A histidine, lying among leucines and arginines on a helix, marked the site addressed here on a YdcH family protein from Thaumasiovibrio. The binder was a nanobody of 114 residues. All structures and binding changes came from computational prediction rather than measurement.

Target sequence: MLGEKHDLVTDFPHFSERIAEMRQQNADFKEMSQQYDDLDKQIRVLELNDSPISDMAFNRLKKHRAHLKDRLYHMLTH

Starting nanobody: QVQLVESGGGLVQAEGSLRLSCLVSGDYFEDVFLGWYRQAPGKQREFVARILMDIVIRYADSVRGRFTISKDNSKKTLYLQMGSLQPEDTAVYYCRLDYDEAYWGQGTQVTVSS

Residues were numbered sequentially along each chain, without an antibody scheme. The nanobody's CDR1 lay against that histidine, H64, while CDR2 covered target L39 and L61 and reached the acidic E31 and D38. CDR3 spanned target D28 to R71. Each trial edited the best design so far, called the template, and was compared with it.

Given F33W/A102F, the trial 1 variant was expected to surpass the template in binding. In CDR1, tryptophan kept the phenylalanine's place against target Q35 and L39. In CDR3, A102 had only grazed target D28, whereas F102 rested on D28 and M32. Binder D31 also made closer contact with target H64. The larger rings may have buried more surface, though their contributions were not separated. Both edits were carried forward.

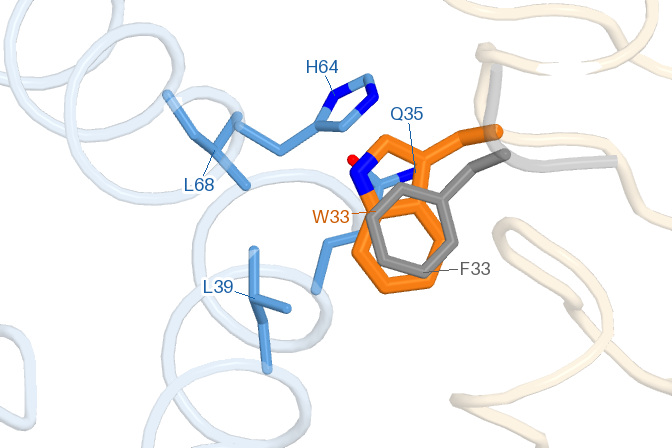
F33W beside target Q35, L39, H64 and L68, with the old side chain gray, the new one orange and target residues blue. In every panel, a dashed line is a polar contact in that particular model; a bond that most other predictions lack is treated as absent in the text.

In trial 2, Y99L/D100Q yielded a binder predicted to grip the target more firmly. Position 99 in CDR3 kept its backbone hydrogen bond to target R71. D100 had by then only brushed target H67 and R71, and Q100 formed a backbone hydrogen bond to R71. The loop may have settled better, but these backbone contacts did not explain the side-chain preference. Both edits entered the template.

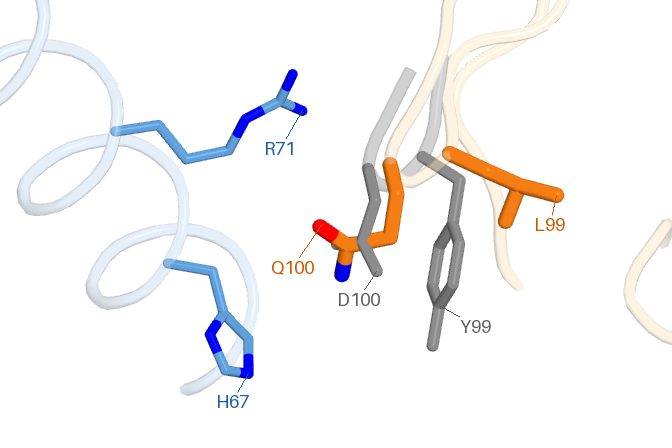
Y99L/D100Q near target H67 and R71.

Trial 3 set R50N/L99D against the template, and the predicted advantage went to the template by a wide margin. R50 in CDR2 had formed salt bridges with target E31 and D38, hydrogen-bonded to Q34 and leaned on Q35. The short, neutral asparagine offered only a hydrogen bond to E31, and D99 lost the backbone bond to R71. Removing a positive charge beside acidic residues was a plausible cost, although either edit could have contributed.

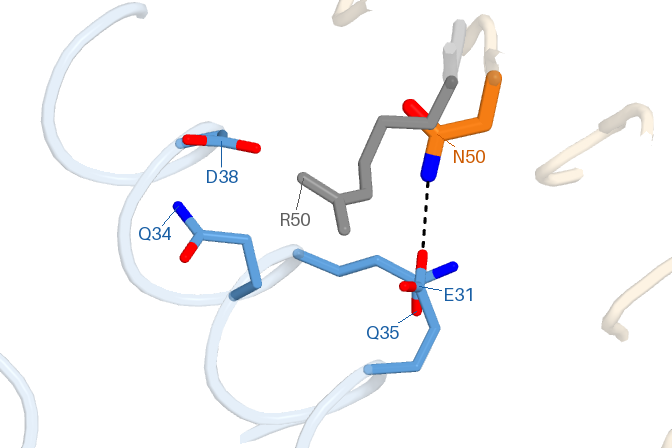
R50N with target E31, Q34, Q35 and D38.

R50F, in trial 4, rendered the binder less potent in the prediction. The ring lay against target E31, Q34 and Q35 but could not replace the arginine's salt bridges or hydrogen bond. This single edit suggested that position 50 needed charge or polar bonding as well as bulk.

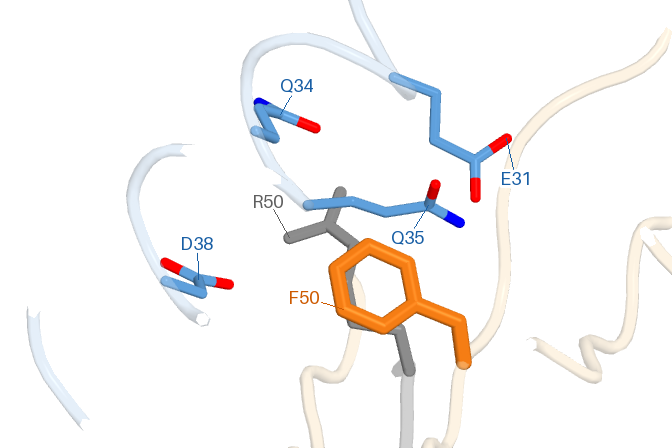
R50F with target E31, Q34, Q35 and D38.

Taken on its own in trial 5, R58Y appeared to disfavor predicted binding strongly. The CDR2 arginine had formed a salt bridge with target D38, whereas tyrosine lay against D38 and hydrogen-bonded to its backbone. Nearby, binder L52, I55 and V56 lost contact with target L39, Q42 and D38, respectively. The rigid, neutral ring may have unseated the loop.

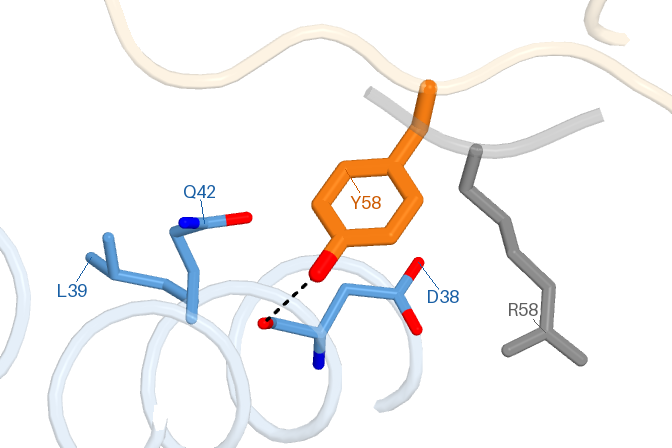
R58Y beside target D38, L39 and Q42.

D31H/W33M, in trial 6, probably left the binder attached far less tightly, according to the prediction. D31 had hydrogen-bonded to target H64, but the new histidine lay against I53 and A57. Methionine touched Q35 and H64, giving up the tryptophan's contacts with L39 and L68. The pose shifted, and binder L52 lost target H64 while M53 lost A57 and R60. One or both original CDR1 residues seemed to help orient the nanobody.

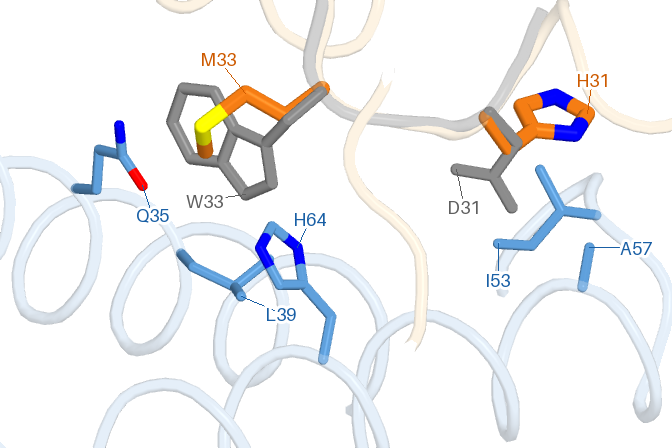
D31H/W33M with target Q35, L39, I53, A57 and H64, the old binder overlaid on the new pose.

Given R58H/R96Q, the trial 7 variant was expected to fall far short of the template in binding. H58 still touched target D38, without the salt bridge. In CDR3, R96 had paired with target D28 and rested on E31, whereas glutamine merely skimmed Q35. Binder L99 also lost its bond to R71. Weaker engagement of the acidic helix was a likely cause, but could not be assigned to either edit.

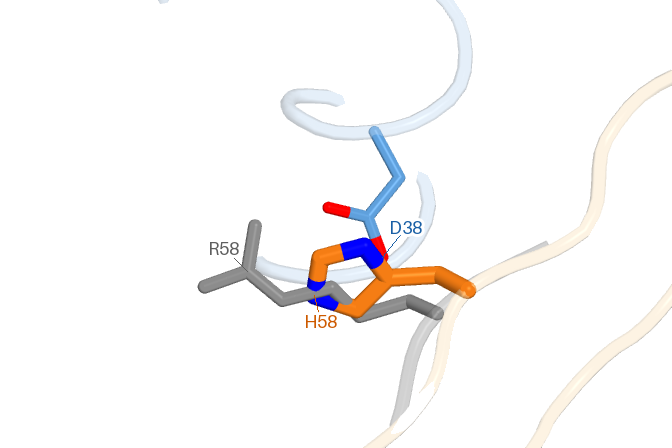
R58H beside target D38.

In trial 8, L52D yielded a binder with a far weaker predicted grip. The CDR2 leucine had nestled against target L39 and H64, and with aspartate no reliable pose emerged. Burying a carboxylate against this largely nonpolar surface would be costly, which probably accounted for the result.

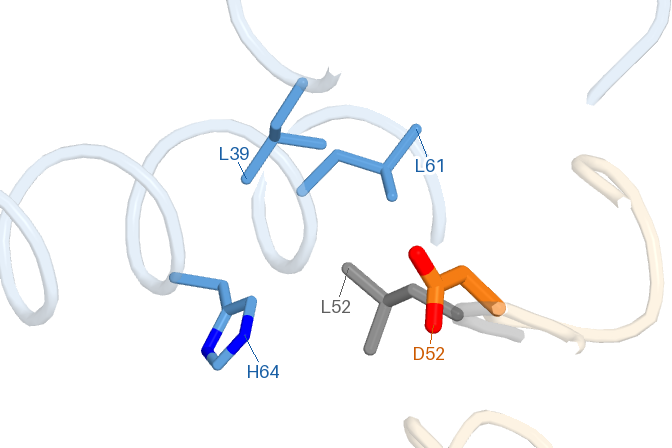
L52D with target L39, L61 and H64.

R58K/L99E against the template, in trial 9, was roughly a tie in predicted binding, and the template was kept. Lysine stayed against target D38 without the salt bridge, and E99 preserved the backbone bond to R71. Unless the edits offset each other, a flexible, positive side chain at 58 seemed sufficient even without direct pairing.

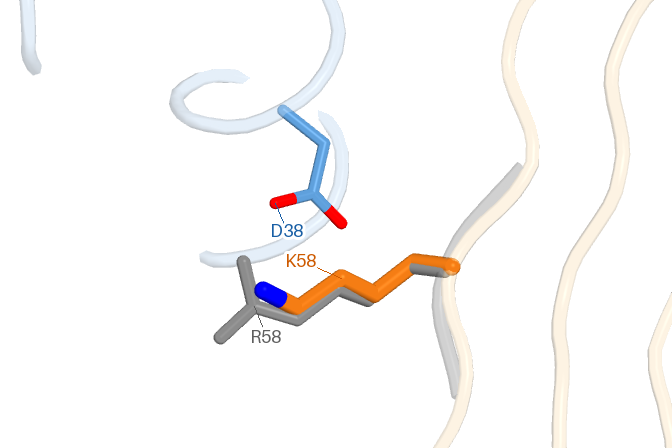
R58K beside target D38.

In trial 10, D31T rendered the binder a weaker predicted partner. Threonine retained the backbone hydrogen bond to target H64 but lost the aspartate's other interactions with it. Binder W33 also drew away from target L39 and L68, and R50 lost its salt bridge to D38. The aspartate thus appeared to steady the interface beyond its own contacts.

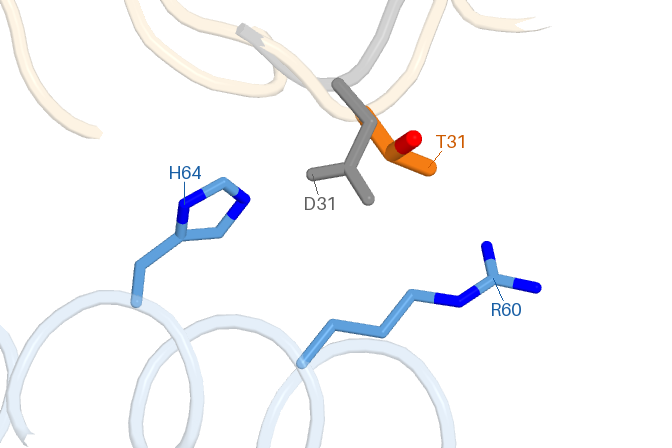
D31T near target R60 and H64.

Taken together in trial 11, D31T/F102L appeared to disfavor binding in the model. T31 touched target R60 but again held H64 only through the backbone bond. L102 made no lasting contact where phenylalanine had covered target D28 and M32. Since D31T alone had fared similarly, the cost of losing the ring remained unclear.

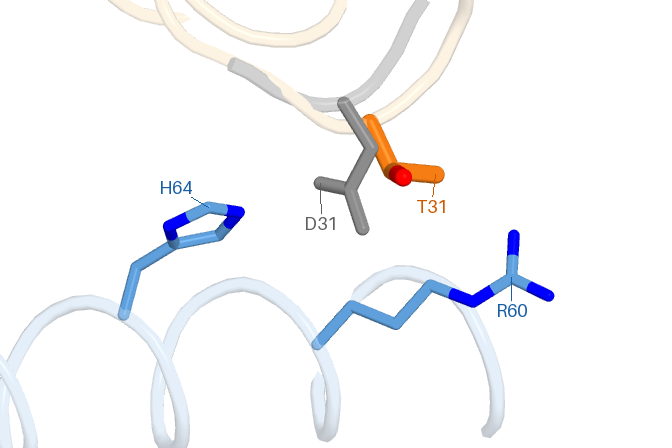
D31T near target R60 and H64.

By prediction, R96E/L99R in trial 12 probably left the binder holding the target much less tightly. Glutamate gave up the salt bridge to target D28 and placed a negative charge near E31, while R99 lost the backbone bond to R71. Repulsion at 96 was a reasonable explanation, though the effect of arginine at 99 was not isolated.

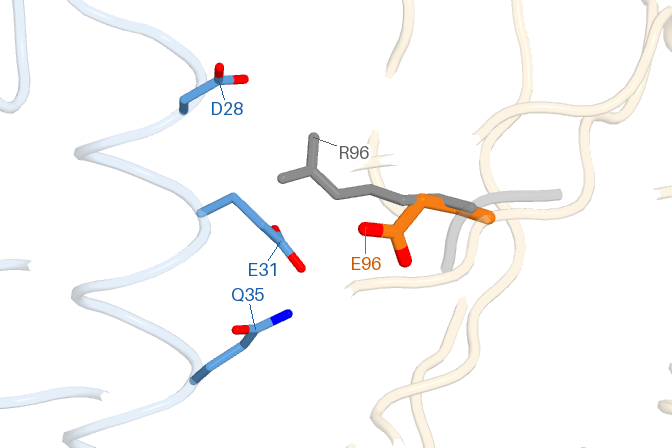
R96E with target D28, E31 and Q35.

Given L52T/L99I, the trial 13 variant was expected to bind far more weakly than the template. It could not be placed on the target with confidence, so the fate of the leucines' contacts with L39, H64 and R71 was unknown. The resemblance to L52D suggested that a short, polar residue at 52 was responsible, without clearing L99I.

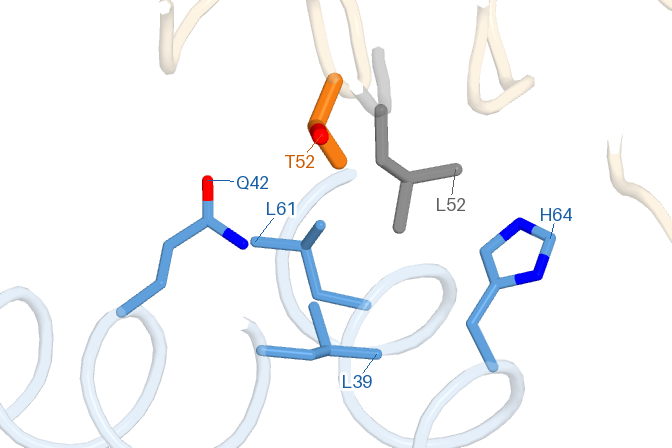
L52T with target L39, Q42, L61 and H64.

In trial 14, R96Y yielded a binder predicted to grip the target more firmly. Tyrosine surrendered the salt bridge to target D28, but lay against E31 and hydrogen-bonded to E31 and Q35. Binder D98 no longer sat close to the like-charged E31 and paired with R71, while F102 gained contact with E31 and Q100 lost its backbone bond. The D98 pairing had also appeared in poorer variants, so the tyrosine's combination of ring and hydroxyl was the likelier source of the gain. R96Y was carried forward.

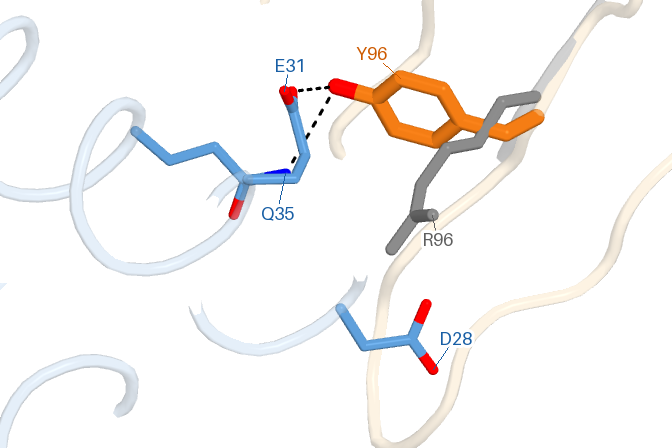
R96Y with target D28, E31 and Q35.

In trial 15, Y28T/R58K and the template came out about even in predicted binding, and the template stayed. Neither residue at CDR1 position 28 made steady contact with the target. Lysine again touched target D38 without a salt bridge, consistent with its being an adequate substitute for arginine.

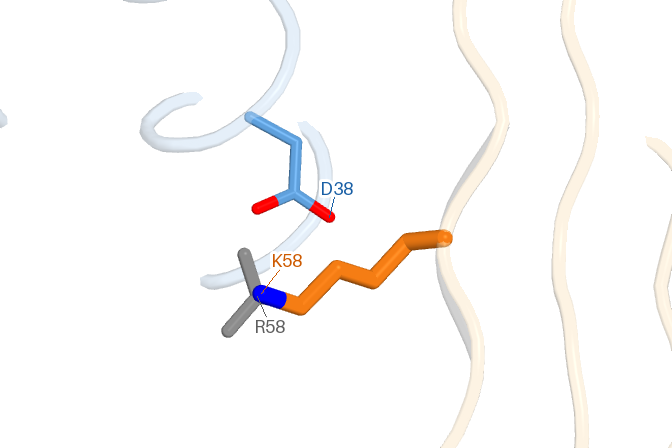
R58K beside target D38.

I55V/Y96R, in trial 16, rendered the binder far less potent by prediction. The CDR2 isoleucine had fitted against target Q42, I53 and L61, which the shorter valine scarcely reached. The restored arginine touched E31 without the tyrosine's hydrogen bonds, and binder D98 lost its pairing with R71. Reversing trial 14 presumably explained part of the large drop, and looser packing at 55 may have added to it.

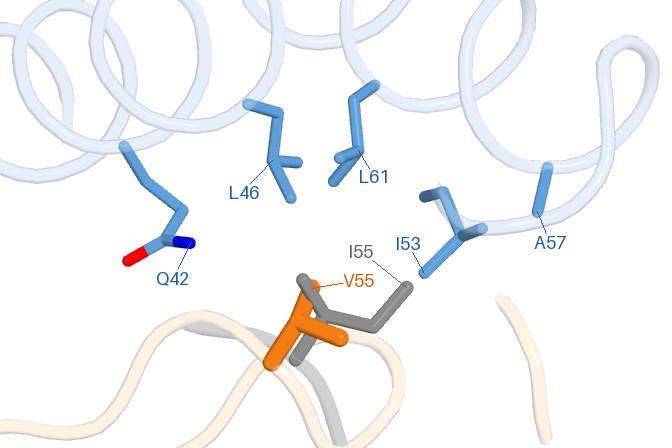
I55V with target Q42, L46, I53, A57 and L61.

The best design overall came from trial 14 and carried F33W/R96Y/Y99L/D100Q/A102F. It had a confidently modelled interface and was predicted to bind far better than the starting nanobody.

Final nanobody: QVQLVESGGGLVQAEGSLRLSCLVSGDYFEDVWLGWYRQAPGKQREFVARILMDIVIRYADSVRGRFTISKDNSKKTLYLQMGSLQPEDTAVYYCYLDLQEFYWGQGTQVTVSS

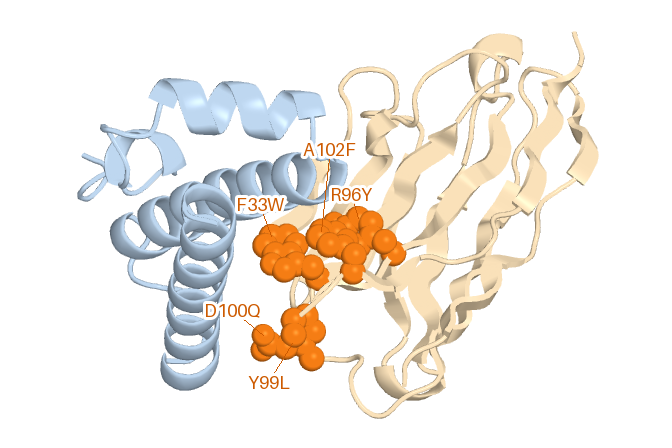
The whole final complex, with the target pale blue, the binder pale orange and side chains differing from the start as orange spheres.

The predictions favored a binder with nonpolar CDR2 side chains over target L39, L61 and H64, especially leucine at 52 and probably isoleucine at 55. The acidic helix was best met by arginine at 50, arginine or lysine at 58, and tyrosine at 96 bonding to target E31 and Q35. Aspartate at 31 suited target R60 and H64. Large aromatics at 33 and 102 were favored as a pair, as were L99 and Q100, although the contacts from 99 ran through its backbone. The predictions argued against short polar residues at 52, neutral replacements at 50, rings at 58, replacing D31 and, less certainly, a negative charge at 96.